# Refining a minibinder against the DNA-binding protein HU

The surface covered by this binder is a largely hydrophobic patch, formed by helices and neighbouring strands and edged with charged side chains. It belongs to the DNA-binding protein HU from unclassified Planctomycetota. All structures and effects on binding described here are computed rather than measured, and they may be mistaken.

Target sequence: MGNRVQTTTKKDLVNRIADETGQTKVVVKEIVQRFLDEVIDELASGNRLEFREFGVFEVRERAARRAQNPRTLQKVEVPSKRVVKFKVGRLMREKVEDPPEEEPVVKPEPEKLEPAKPPIPRPSSNSPF

Starting binder, 63 residues: SNSDDEKKKGLALIAYIMKRYGASPDFMEKFIKAAVEVLNKHGIDVTVEEAREAAEEAIRKSS

Backbone model:
């Protein structure tokens, strides 16, 4: 009911970057994939990864511990586990806390979509071109 | 041919990605090498030195 959140995929981002840089979608996609792979490899090595204004990724290890269900008295072991922690940077926090609203949706070329719109306009009742 | 134009666009892409989200020099070097490998695979003839210079200049200008 209230879940109108759109999901933006890697493909959507690639299309926008290709449009903004003039590079082909294939090249942009491969470079973005390599970037993400390098991020994963860095974190898998246990390293701290800082991206200015975006945020900081850290790997933390939660110690193994024993816990007991107070009802059954049965002990369970919770093994140590590495988890990724992300600390939001200033730019991301500011944009999320003050989201853009009241932008037109369809008729004018919407700024919320950036110029990554595909070259085929939708003629659904409002054909912009 | 337009190989110089494709080279400029390839360097601009690397600079675009690094400009805003630059990281440690070691990570940047790894990514730059990977990006140059992709560009060369697609016939865009850039060197690691050229890409590093483009990234460093973009970071410097945004600082």
């Amino acid at each position: 009911m209230g879940n109108r959140v759109q999901t933006t995929t890697k493909k959507d981002l690639v299309n926008r970057i290709a449009d903004e840089t003039g590079q082909t979608k294939v090249v942009v996609k491969e470079i973005v994939q390599r970037f993400l792979d390098e991020v994963i490899d860095e974190l898998a090595s246990g390293n701290r990864l800082e991206f200015r204004e975006f945020g900081v990724f850290e790997v933390r290890e939660r110690a193994a511990r024993r816990a007991q269900n107070p009802r059954t008295l049965q002990k369970v072991e919770v093994p140590s586990k590495r988890v990724v922690k992300f600390k939001v940077g200033r730019l991301m926090r500011e944009k999320v806390e003050d989201p853009p609203e009241e932008e037109p949706v369809v008729k004018p070329e919407p700024e919320k979509l950036e110029p990554a719109k595909p070259p085929i306009p939708r003629p659904s009742s409002n054909s912009p071109f | 041919s337009n190989s110089d134009d494709e080279k400029k666009k390839g360097l601009a892409l690397i600079a675009y990605i690094m400009k805003r989200y630059g990281a440690s020099p070691d990570f940047m070097e790894k990514f730059i090498k990977a990006a140059v490998e992709v560009l060369n695979k697609h016939g865009i003839d850039v060197t690691v030195e050229e890409a590093r210079e483009a990234a460093e200049e973009a970071i410097r200008k945004s600082s």

The binder meets HU with two helices and the loop between them. Each step alters the best design so far, called the working design, and is judged against it.

1. The change F27M, in the binder's second helix, gives lower predicted affinity and is dropped. The phenylalanine lies among target F35, E38, V39, L49 and F51. Methionine reaches all of these except F51, which suggests that the broad aromatic ring spans the space between the target's helix and strand better than a slender, flexible chain.

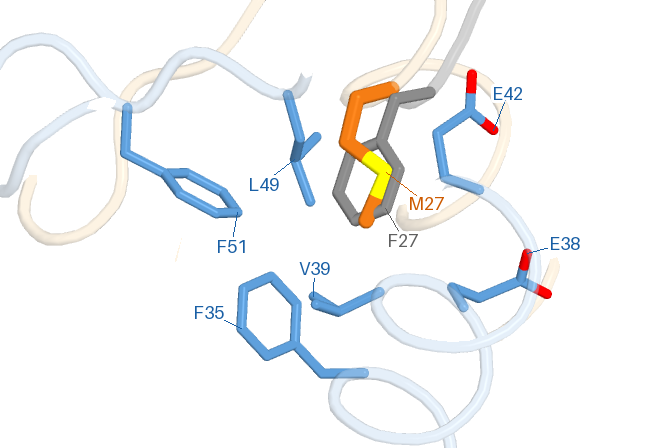
Binder change F27M, with the old side chain in gray, the new one in orange and target F35, E38, V39, E42, L49 and F51 in blue. Throughout, dashed lines are the polar contacts of just the one model drawn; a bond that most other predictions lack is treated as absent in the text.

2. With Y21F+G22F in the binder's loop, predicted affinity is higher, and both changes enter the working design. Binder F21 keeps the tyrosine's contacts with target F51 and F54 and adds F35, plausibly because a ring without a hydroxyl suits this nonpolar cluster. Binder F22, like the glycine, only grazes target E50, F51 and R52. The gain cannot be assigned to either change alone.

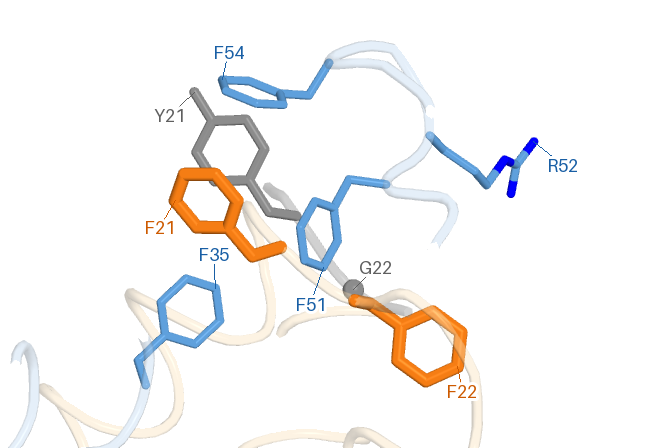
Binder changes Y21F+G22F beside target F35, F51, R52 and F54.

3. The pair L13M+I17T, in the first helix, makes predicted affinity much lower and is discarded. Binder M13 still touches target Q23 and I31 but loses V28. The smaller, more polar T17 has no stable partner, whereas the isoleucine rests against target F35. Lost hydrophobic contact is a likely cause, though the share of each change is unknown.

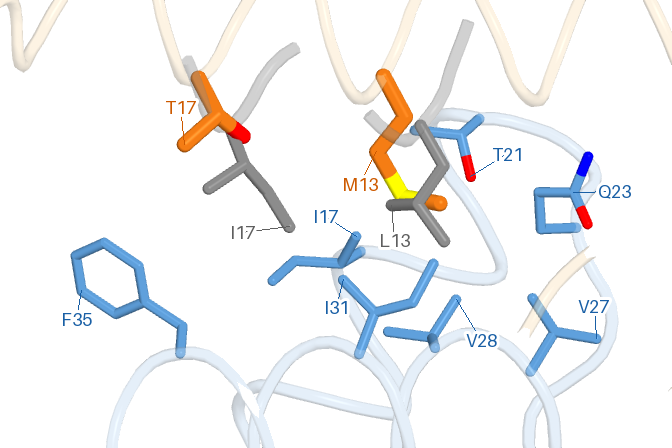
Binder changes L13M+I17T with nearby target residues, including Q23, V28, I31 and F35.

4. For L13V, predicted affinity is higher, and the valine is kept. It preserves the leucine's contacts with target Q23, V28 and I31 and adds T21. Elsewhere, binder A12 meets target T21, and binder F22 settles against target R52 with a hydrogen bond between their backbones, while binder Y16 loses its hydrogen bond to target E20. The shorter side chain may let the binder seat itself more snugly.

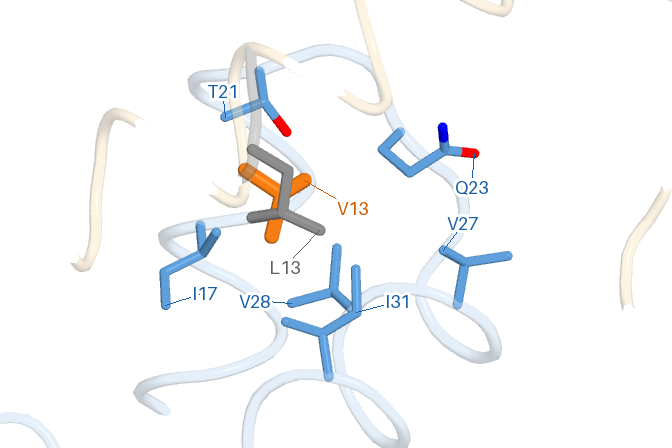
Binder change L13V among target I17, T21, Q23, V27, V28 and I31.

5. K30R, in the second helix, leaves predicted affinity about the same, so the lysine stays. Binder K30 forms a salt bridge with target E42, and arginine pairs with both E38 and E42. The added bridge brings no evident benefit, perhaps because water competes well for these charges.

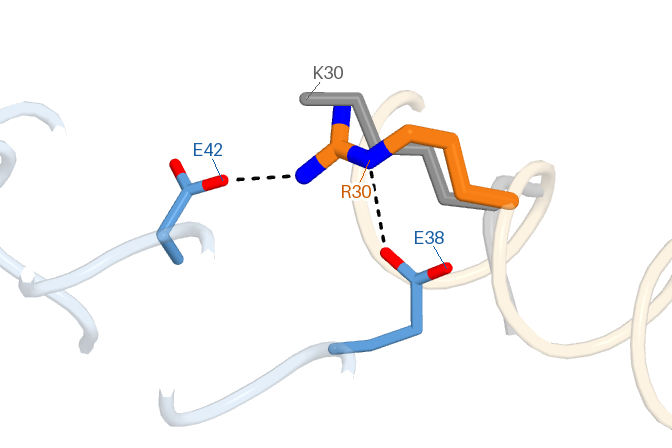
Binder change K30R opposite target E38 and E42.

6. Combining a first-helix change with a loop change, K9H+F21I has little effect on predicted affinity and is not adopted. Like the lysine, binder H9 lies against target G22 and Q23, and it adds a hydrogen bond to that glycine's backbone. Binder I21 retains target F35 and F51 but gives up F54. The changes could each be neutral or could offset one another.

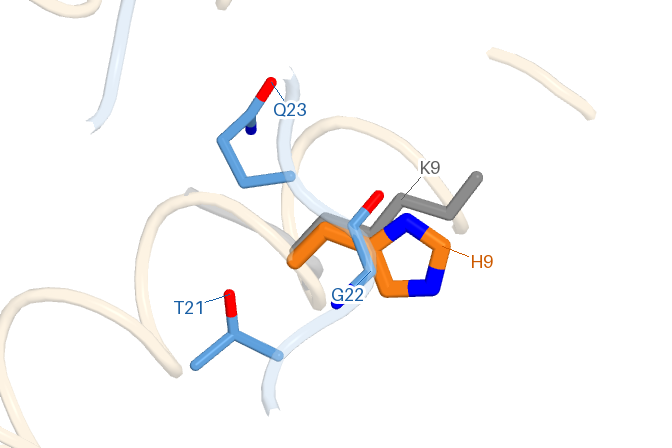
Binder change K9H next to target T21, G22 and Q23.

7. After I17V+A23V, predicted affinity is lower, and neither change is kept. Binder position 17 still touches target F35, and position 23, in the loop, still touches target F51. However, binder F21 loses contact with target F35. Trimming one side chain while enlarging the other may shift the loop, but the step does not show which change is responsible.

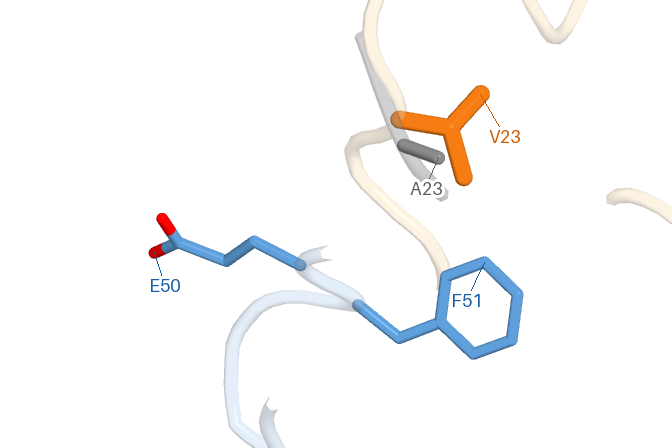
Binder change A23V beside target E50 and F51.

8. F21V yields about the same predicted affinity, and the working design retains phenylalanine. Valine, like isoleucine in step 6, contacts target F35 and F51 without reaching F54. A nonpolar side chain against those first two rings appears to be enough, whether or not it is aromatic.

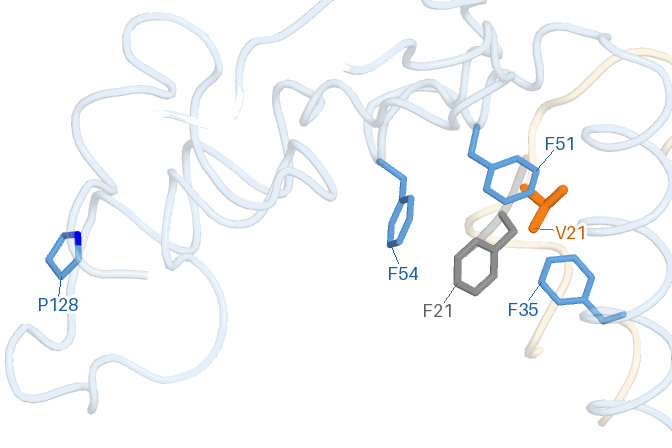
Binder change F21V with target F35, F51, F54 and P128.

9. When Y16N is made in the first helix, predicted affinity is lower, so tyrosine remains. Its ring lies across target I17, E20 and T21. Asparagine still touches target I17 and forms a hydrogen bond to E20, but loses T21, while binder R20 gains a salt bridge to target E20. These polar links seem not to repay the loss of the ring's broad surface.

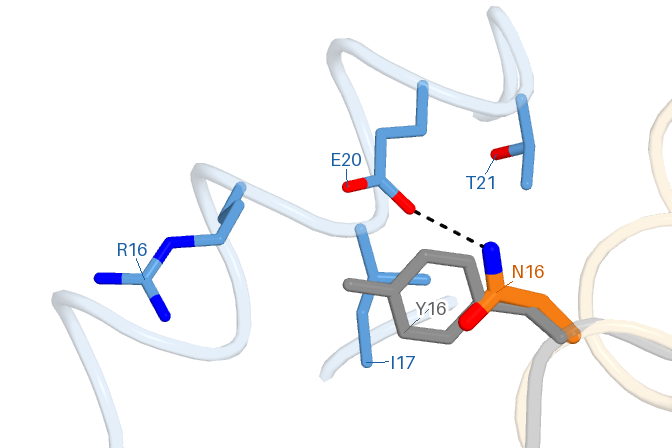
Binder change Y16N facing target R16, I17, E20 and T21.

10. The loop change F22R gives higher predicted affinity and joins the working design. Both residues lean on target R52 and make the same backbone hydrogen bond with it. Arginine also places a positive charge near that of R52, which would ordinarily be unfavorable. The contacts do not explain the improvement.

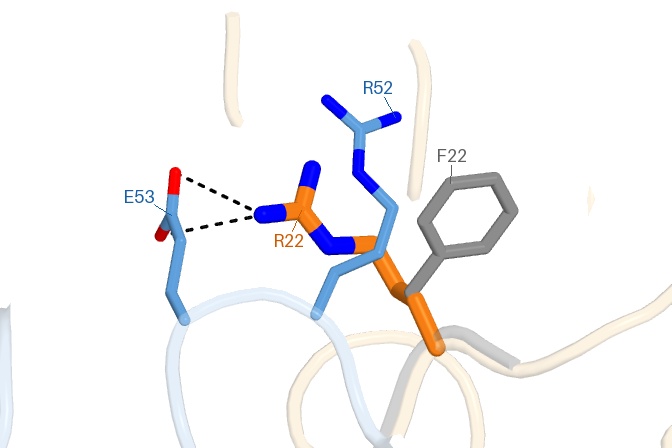
Binder change F22R alongside target R52 and E53.

11. With K30N, predicted affinity is essentially unchanged, and lysine is retained. The salt bridge to target E42 disappears, and the shorter asparagine only brushes target E38. Together with step 5, this suggests that charge pairing at binder position 30 contributes little overall.

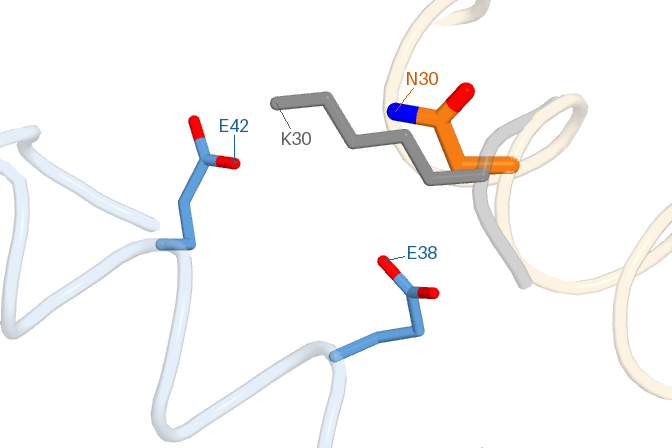
Binder change K30N near target E38 and E42.

12. R22G, which restores the starting residue, results in lower predicted affinity, so arginine stays. Glycine preserves the backbone hydrogen bond with target R52 but has no side chain to lay against it. That lost contact may account for the drop, as may the extra flexibility that glycine gives a loop.

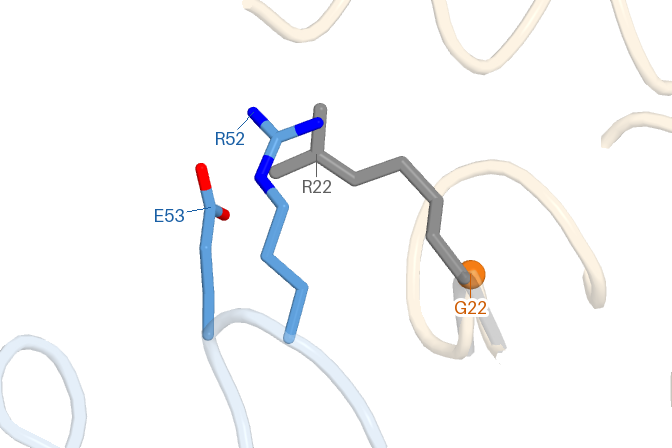
Binder change R22G with target R52 and E53.

13. For R22F+F31Y, predicted affinity is lower, and the pair is set aside. Binder F22 maintains the backbone bond and contact with target R52. In the second helix, binder F31 rests on target I31 and F35, whereas tyrosine rests on R34 and F35 and hydrogen-bonds to the I31 backbone. Binder A35 also loses target I31. Since R22F undoes the gain of step 10, the tyrosine's own effect is uncertain.

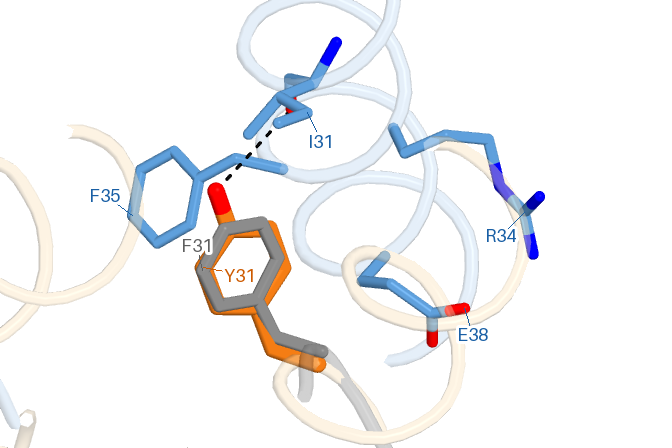
Binder change F31Y among target I31, R34, F35 and E38.

14. A34D, in the second helix, hardly moves predicted affinity and is not carried forward. Aspartate keeps the alanine's contact with target R34 and adds a salt bridge to it, but also sits near the negative target E38. Binder K30 meanwhile trades its bridge with target E42 for simple contact with E38. The electrostatic gains and costs may cancel.

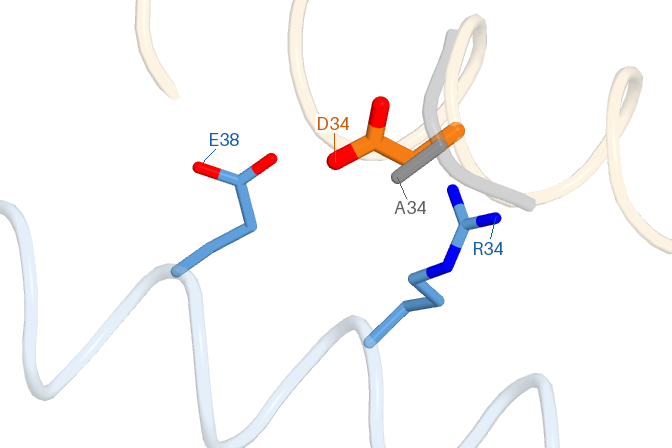
Binder change A34D opposite target R34 and E38.

15. After K9T, predicted affinity stays about level, and lysine keeps its place. Threonine preserves the contacts with target G22 and Q23, adds T21 and forms a hydrogen bond to Q23. As in step 6, a new hydrogen bond here comes with no clear gain, possibly because it merely replaces one made with water.

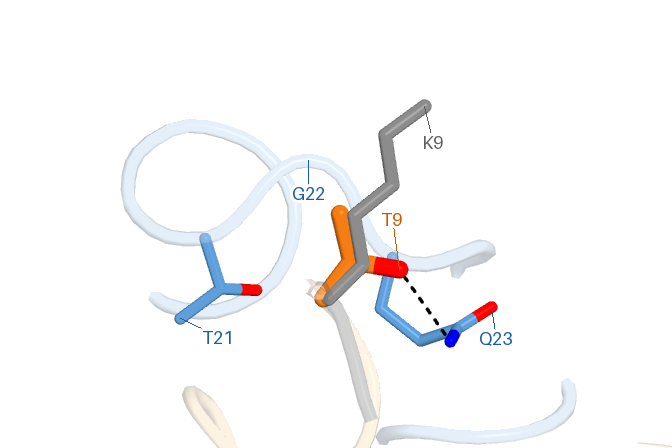
Binder change K9T beside target T21, G22 and Q23.

16. The loop change A23E gives much lower predicted affinity and is rejected. Alanine sits against target F51, and glutamate touches both E50 and F51. Binder R22 loses its backbone hydrogen bond with target R52, although binder Y16 regains its bond to target E20. A larger, negative side chain next to an aromatic ring and another glutamate probably pushes the loop out of position.

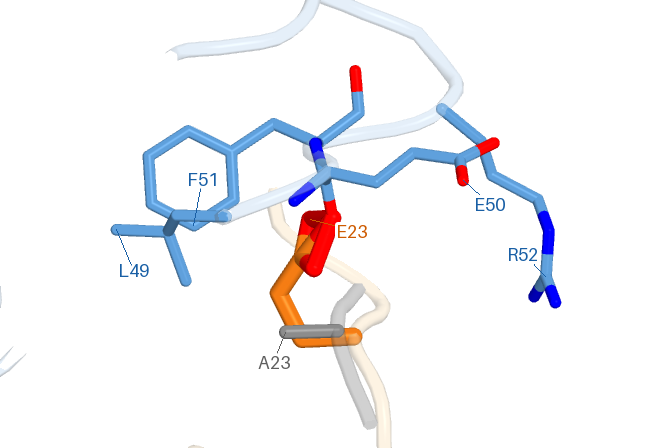
Binder change A23E with target L49, E50, F51 and R52.

17. A34L makes no appreciable difference to predicted affinity, so alanine remains. Leucine extends the contact from target R34 to E38 as well. Both partners are charged and presumably offer little reward for added hydrophobic bulk. Binder position 34 thus tolerates alanine, aspartate and leucine about equally.

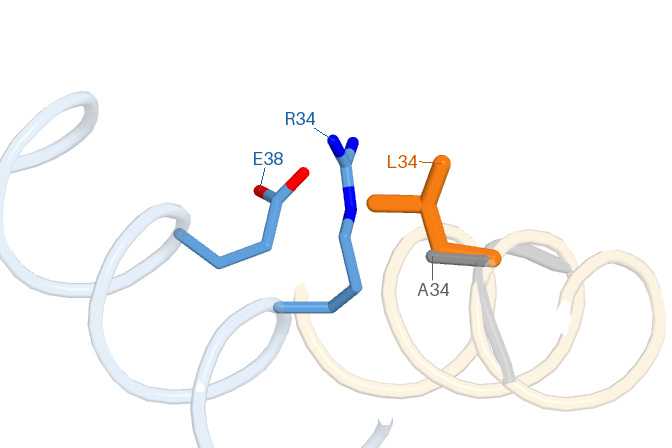
Binder change A34L near target R34 and E38, with the old binder laid onto the new pose.

18. With G10N+F21R, predicted affinity is far lower, and both changes are dropped. In the first helix, binder N10 hydrogen-bonds to target Q23, which glycine scarcely reaches. Binder R21 keeps target F51 but loses F35 and F54. Since valine does without F54 in step 8, the likelier problems are the loss of F35 and a charge among aromatic rings, though G10N may also contribute.

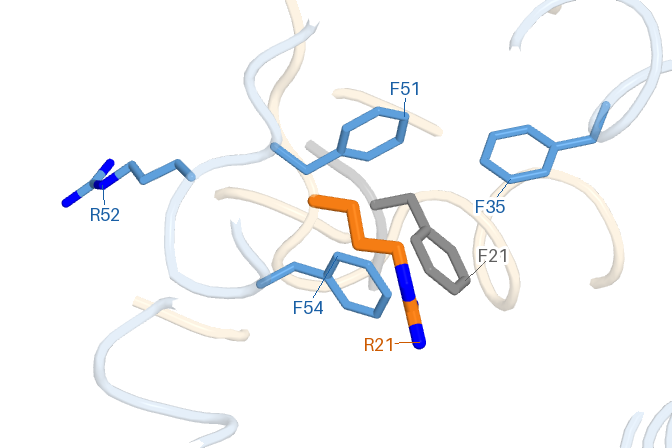
Binder change F21R beside target F35, F51, R52 and F54.

19. L39Y, in the second helix, produces similar predicted affinity and is not adopted. Tyrosine keeps the leucine's contact with target I31 and reaches V27. Binder M18 and I44 gain contact with target F35 and V27, respectively, while binder V13 loses target V28 and binder A35 loses target I31. The larger ring seems to redistribute the packing without improving it.

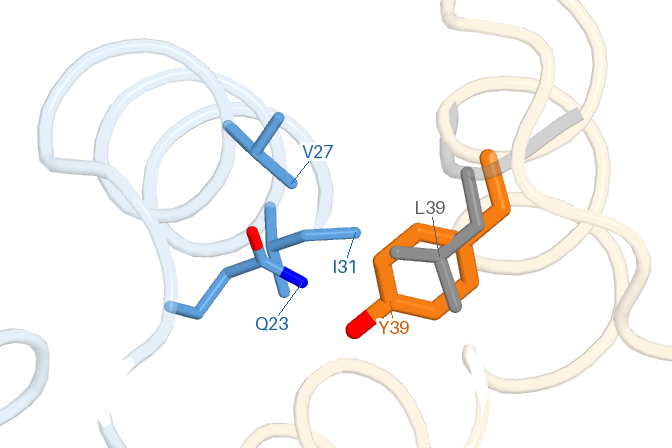
Binder change L39Y with target Q23, V27 and I31.

The best design overall is the working design reached in step 10, which differs from the start by L13V+Y21F+G22R. Its predicted affinity is much higher than that of the starting binder, and its interface is modelled with confidence.

Final binder: SNSDDEKKKGLAVIAYIMKRFRASPDFMEKFIKAAVEVLNKHGIDVTVEEAREAAEEAIRKSS

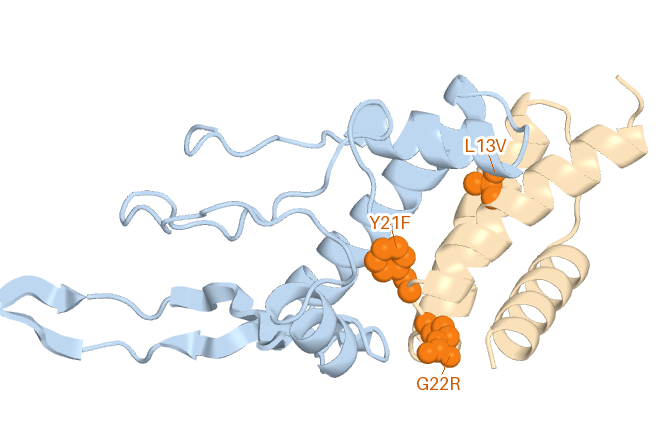
The whole final complex, with the target in pale blue, the binder in pale orange and the side chains that differ from the start as orange spheres.

The predictions favor a binder that covers the target's I31, F35 and F51 with well-fitted nonpolar side chains. On the binder, this means phenylalanine over methionine at position 27, a hydrophobic residue at 21, where valine serves about as well as phenylalanine, and a small alanine at 23. Along the first helix, they favor compact valine at 13 and tyrosine over asparagine at 16. Binder I17 and F31 are sensible to keep, although they are changed only in pairs. At binder position 22, arginine is preferred to phenylalanine or glycine, with its backbone bonded to target R52.

Binder positions 9, 30, 34 and 39 tolerate the changes tried, and extra salt bridges, hydrogen bonds or bulk there bring no clear predicted gain. The things to avoid are thinning the contact with the target's aromatic cluster and placing charge against it, whether glutamate at binder position 23 or, probably, arginine at 21.